# Editing a minibinder against an anti-sigma factor antagonist

The target was an anti-sigma factor antagonist from Actinokineospora.

Target sequence: MNDFNHTVSTDPGRVVVTVEGELDMHTSVEFKQVLMDLVADDTDLLVDLSGLTFVDSSGLSAFIAVHKSTLNHERASLLLARVPPFLNRILAVTGLAAVLPIAGAQANS

Starting binder sequence: SFALSGYSEEEIRFYVRLAADVSEDYAELFDPNIGRDSESLIRFFARRMSKAMGAPEEELIRLLREAFAEQ

Predicted complex (target, then binder):
Amino acid sequence: MNDFNHTVSTDPGRVVVTVEGELDMHTSVEFKQVLMDLVADDTDLLVDLSGLTFVDSSGLSAFIAVHKSTLNHERASLLLARVPPFLNRILAVTGLAAVLPIAGAQANS
Amino acid sequence: SFALSGYSEEEIRFYVRLAADVSEDYAELFDPNIGRDSESLIRFFARRMSKAMGAPEEELIRLLREAFAEQ
Repeated sequence: MNDFNHTVSTDPGRVVVTVEGELDMHTSVEFKQVLMDLVADDTDLLVDLSGLTFVDSSGLSAFIAVHKSTLNHERASLLLARVPPFLNRILAVTGLAAVLPIAGAQANS
Repeated sequence: SFALSGYSEEEIRFYVRLAADVSEDYAELFDPNIGRDSESLIRFFARRMSKAMGAPEEELIRLLREAFAEQ
């Protein structure tokens, strides 16, 4: 059994979802649904990833799916914050760093 | 080969698996100019991963071909 926890807090003008543990095929389905419901409610989402210790393709697909969903919701947004070094590496090597919305990322064009 | 990149073989194979698994979602929605056939996706990801990791592109092509063949 993989441990994964999330906490939802409401800030003025946005919702912060803080995560801990491992995001894989067993834990990603519920987590994805939590984020999707917030997107459907026109929410500005910040996902604090500082407690994430593992992600596989199921977890990456969940982030991709939520990001795609915000593209269809003019008043919803997703921001991935406090990305740990192992995940920054995964995002870089998979090319997802260029397409997922990461807080503090510099736009060079 | 892989020792020059600073990544272990296990790490590279893990990243290759991840790239292969998300490749269709990535190509379909974010870069419509990528061909959808396996060879086009393999070459696209091998080039990006080689640049990001410093690993030899031809070795990444070989590993990506293995990963795509297992799907």

All structures and outcomes here were predicted by computation, not measured.

## F14Y

The binder's F14, in helix 1, only grazed the target's V55 and I90. With F14Y, binding was expected to stay level with the starting design. The tyrosine hydrogen-bonded to the backbone of V55 and rested on I90, but the new bond may only have replaced one to water. F14 stayed.

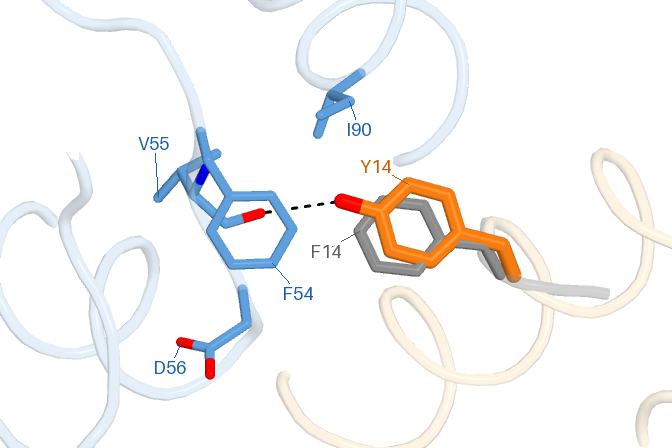
F14Y, with the old side chain gray, the new one orange, and target residues including V55 and I90 blue. Here and below, any dashes link polar atoms that lie close in one sampled model; the text counts only contacts that most of the models share.

## V22I

The binder's V22, in helix 1, sat against the target's L60 and I64. V22I was predicted to enhance affinity and became the running best. Isoleucine kept both contacts and also reached the target's S57 and L96, so its extra carbon probably filled spare room in a greasy patch. Elsewhere, binder E11 gained a salt bridge with target R89.

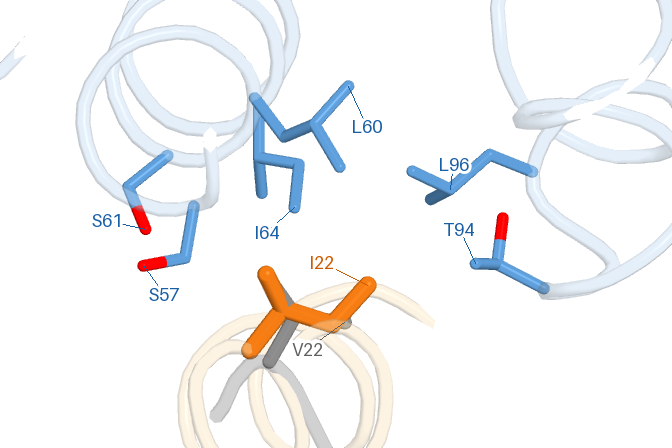
V22I among the target's S57, L60, I64 and L96.

## D25R

One turn along, the binder's D25 hydrogen-bonded to the target's S61 and leaned on I64. The affinity prediction for D25R showed no real departure from the running best, so D25 stayed. Arginine only brushed target K68. Binder I22 and Y26 lost contacts while F30 gained one with target G95, leaving the tie without a clear explanation.

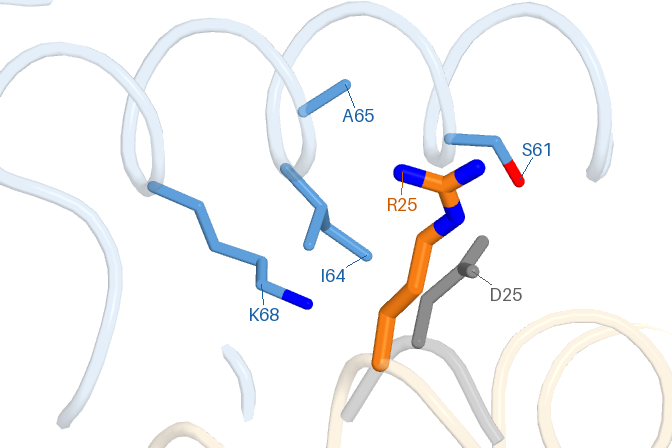
D25R near the target's S61, I64 and K68.

## A52I

In helix 2, the binder's A52 touched the target's V93. Once A52I was in the sequence, predicted affinity was lower. Isoleucine met target A92 instead, while binder E11 lost its salt bridge and L18 lost contact with target L60. The bulkier side chain may have nudged the binder out of place.

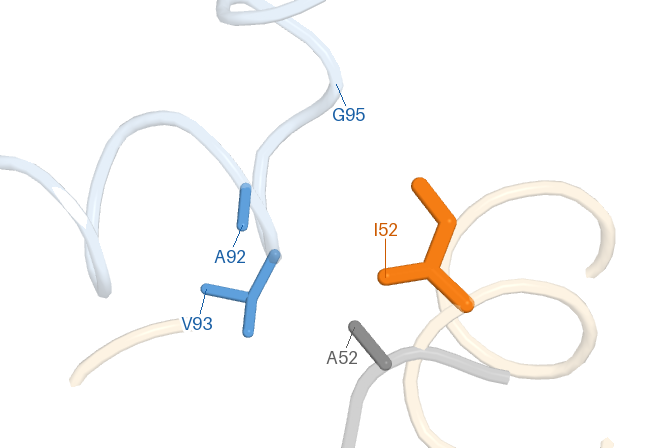
A52I beside the target's A92 and V93.

## L18E

The binder's L18, in helix 1, lay across the target's D56, S57, L60 and I90. In the L18E candidate, modelled binding was far weaker than in the running best. Glutamate hydrogen-bonded to the backbone of S57 but gave up L60 and I90. Losing that hydrophobic packing while placing a negative charge against D56 likely outweighed the new bond.

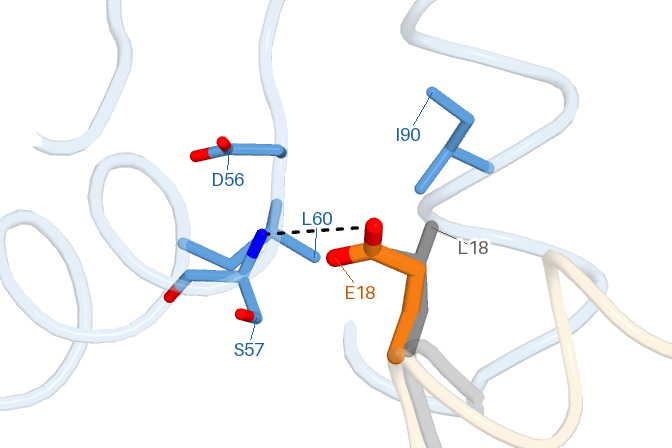
L18E with the target's D56, S57, L60 and I90.

## F30L

The binder's F30, late in helix 1, rested on the target's V99. With F30L, binding was expected to increase, and V22I+F30L became the running best. Leucine made no steady target contact in this model, but binder Y26 gained a hydrogen bond to the backbone of target T94. Removing the ring may have let that neighbor settle.

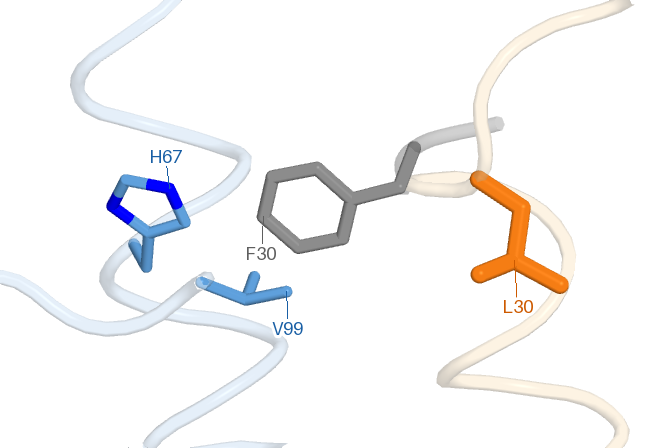
F30L near the target's H67 and V99.

## Y26L

The binder's Y26, in helix 1, hydrogen-bonded to the target's backbone at T94, G95 and L96, and lay against G95, L96 and V99. Y26L was predicted to preserve affinity and was not adopted. Leucine lost those bonds but still touched L96 and V99, suggesting that hydrophobic contact mattered more here than the hydroxyl.

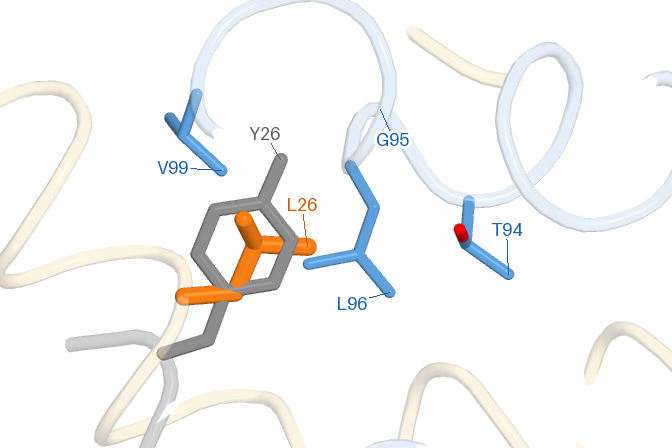
Y26L with the target's T94, G95, L96 and V99.

## E28R

The binder's E28, in helix 1, lay against the target's K68 and formed a salt bridge with it. The prediction for E28R was a decline in affinity from the running best. Arginine put a positive charge near K68, probably turning attraction into repulsion. Binder D25 also lost contacts with target I64 and K68.

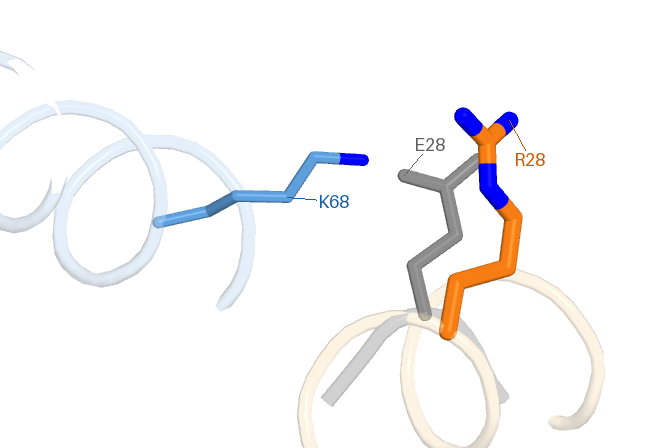
E28R beside the target's K68.

## I22W

The binder's I22 nestled among the target's S57, L60, I64 and L96. With I22W in place, computed affinity was far lower. Tryptophan touched the same residues, but binder D21 lost its hydrogen bond and packing with S57, and binder D25 came off I64. The large ring probably wedged its neighbors away from the target.

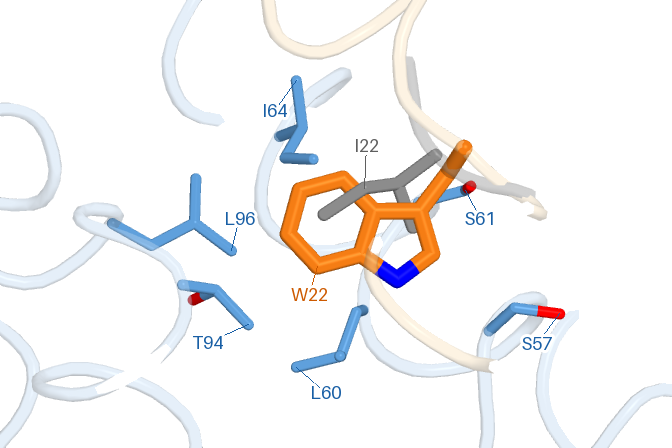
I22W among the target's S57, L60, I64 and L96.

## A52S

Back in helix 2, the binder's A52 offered its methyl group to the target's V93. In the A52S candidate, predicted binding was about as strong as in the running best, which kept alanine. Serine held the V93 contact that isoleucine had lost, suggesting that size mattered more than polarity here.

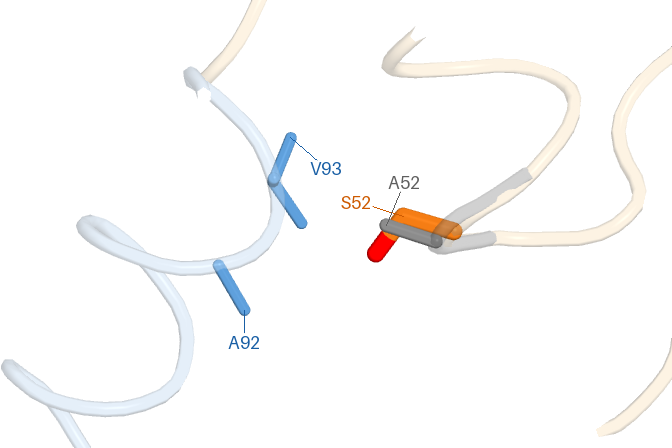
A52S beside the target's A92 and V93.

## E28D

The binder's E28 paired with the target's K68 through both charge and packing. With E28D, binding was expected to increase, making V22I+E28D+F30L the running best. Aspartate kept the salt bridge without the packing, and binder A52 lost contact with target V93. The contacts do not explain the gain, though a shorter side chain may give up less freedom on pairing.

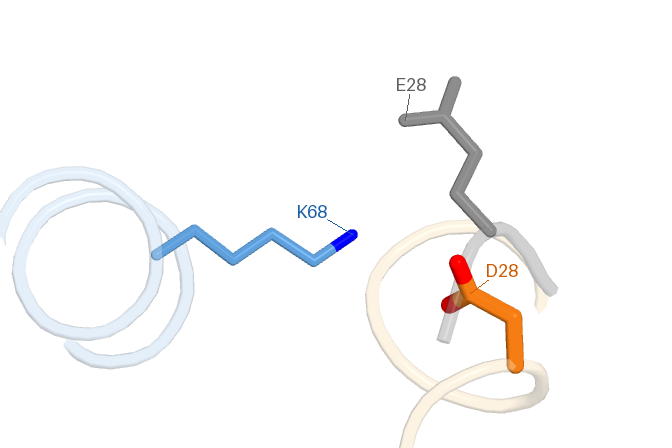
E28D beside the target's K68, with the old binder laid onto the new pose.

## S40T

The binder's S40, in helix 2, had no lasting contact with the target. S40T was predicted to lower affinity. Threonine made no lasting contact either, so the interface offered no explanation. Its branched side chain may have suited the binder's own helix less well.

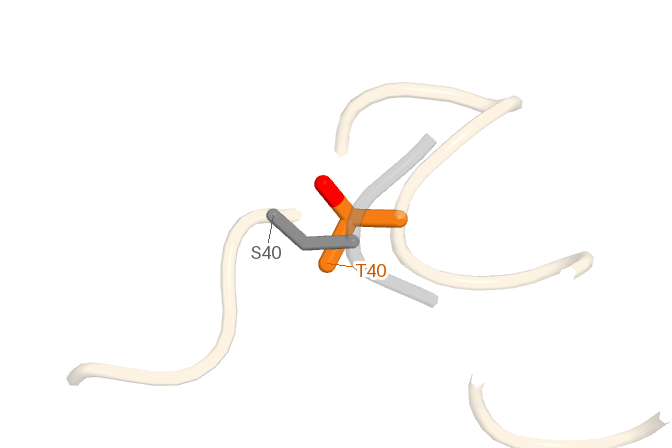
S40T, with no target residue close enough to draw.

## R48H

The binder's R48, in helix 2, skimmed the target's G95 and A98. For R48H, the computed result was a decline from the running best. Histidine settled against G95, binder Y26 gained a hydrogen bond to the backbone of target L96, and binder A52 regained target V93. These added contacts leave the decline unexplained.

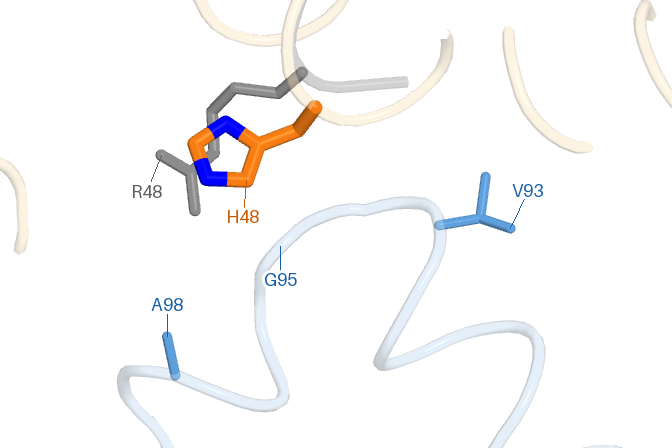
R48H near the target's V93, G95 and A98.

## L30Y

In the running best, the binder's L30 now touched the target's V99. Once L30Y was introduced, predicted affinity fell. Tyrosine still reached V99, but binder D25 and Y26 lost their hydrogen bonds to target S61 and T94, respectively. An aromatic ring here may have disturbed how helix 1 sat.

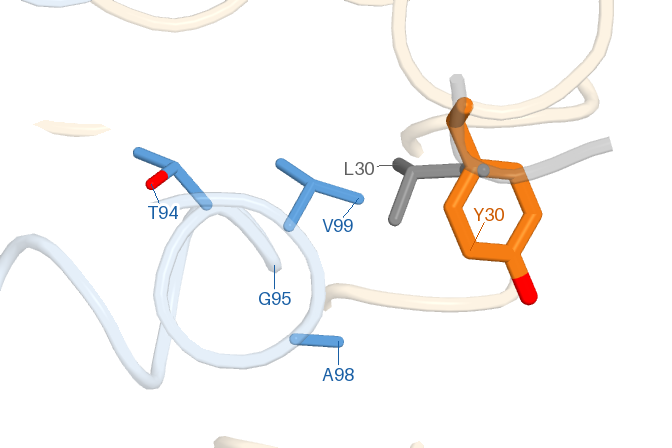
L30Y near the target's T94 and V99.

## I22E

The binder's I22 covered the target's L60, I64 and L96, along with S57. In the I22E candidate, modelled binding was far weaker than in the running best. Glutamate touched only the target's S57 and S61, abandoning the hydrophobic patch, probably because burying a charge there is costly. A new salt bridge from binder D25 to target K68 did not compensate.

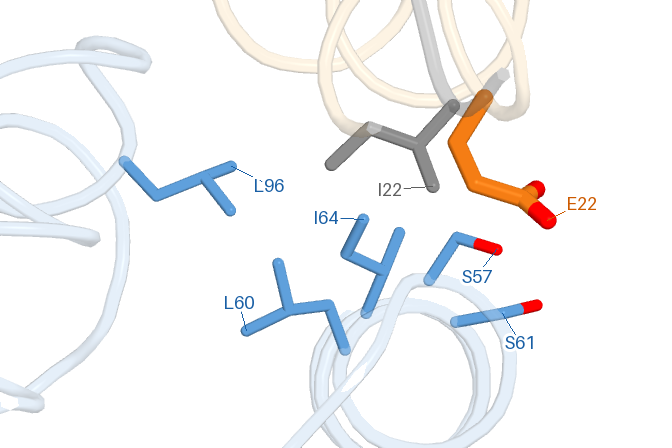
I22E among the target's S57, L60, S61, I64 and L96.

## L30F

This edit restored the starting residue at the binder's position 30, where leucine lay against the target's V99. With L30F, binding was expected to decrease sharply relative to the running best. Phenylalanine kept that contact, and binder Y7 gained one with target V93. The contacts do not explain so large a drop, but its direction agreed with the earlier preference for leucine over aromatic rings.

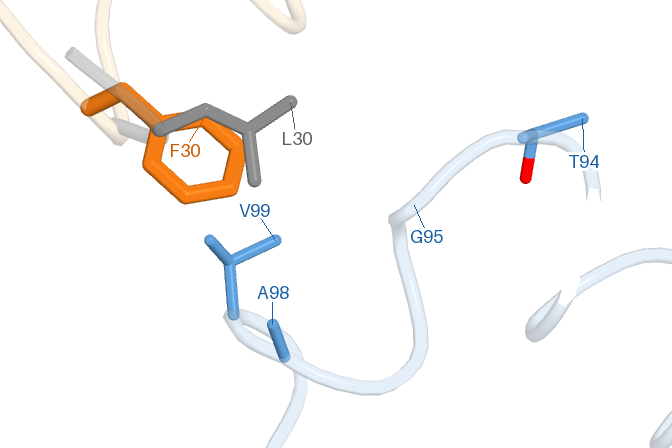
L30F near the target's T94, G95, A98 and V99.

## V22I+E28D+F30L

The best design overall carried V22I+E28D+F30L, all in helix 1. It was predicted to bind far better than the start, with a confidently modelled interface.

Final binder sequence: SFALSGYSEEEIRFYVRLAADISEDYADLLDPNIGRDSESLIRFFARRMSKAMGAPEEELIRLLREAFAEQ

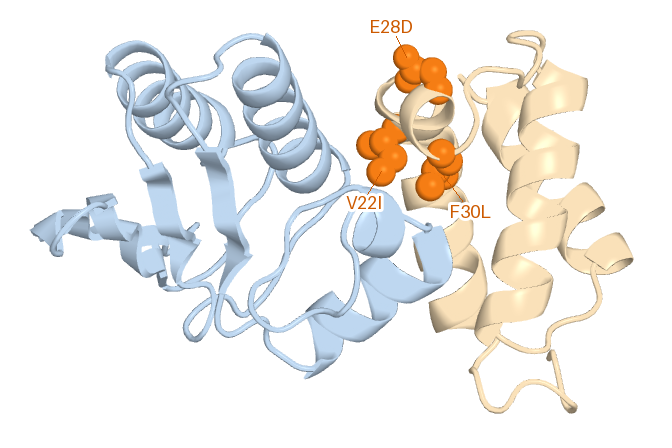
The final complex, with the target pale blue, the binder pale orange, and the side chains changed by V22I+E28D+F30L as orange spheres.

## What this target wants from a binder

The predictions favored medium-sized aliphatic side chains at the center of the interface, with the binder's L18 and I22 covering the target's L60, I64, I90 and L96. Glutamate at either position, or tryptophan at 22, brought large predicted losses. The binder's Y15, M49 and M53 gathered around target V93, and binder D21 hydrogen-bonded to target S57, though no candidate tested those positions.

Further along helix 1, the predictions favored an acid at binder position 28 facing target K68, with aspartate ahead of glutamate and arginine behind both. At binder position 30, beside target V99, they preferred leucine to phenylalanine or tyrosine. In helix 2, they favored a small residue at 52 and disfavored S40T and R48H.

Binder positions 14, 25 and 26 each tolerated the one edit tried, even as hydrogen bonds came or went. In these models, a snug hydrophobic fit and a complementary charge at position 28 appeared to matter more than extra hydrogen bonds.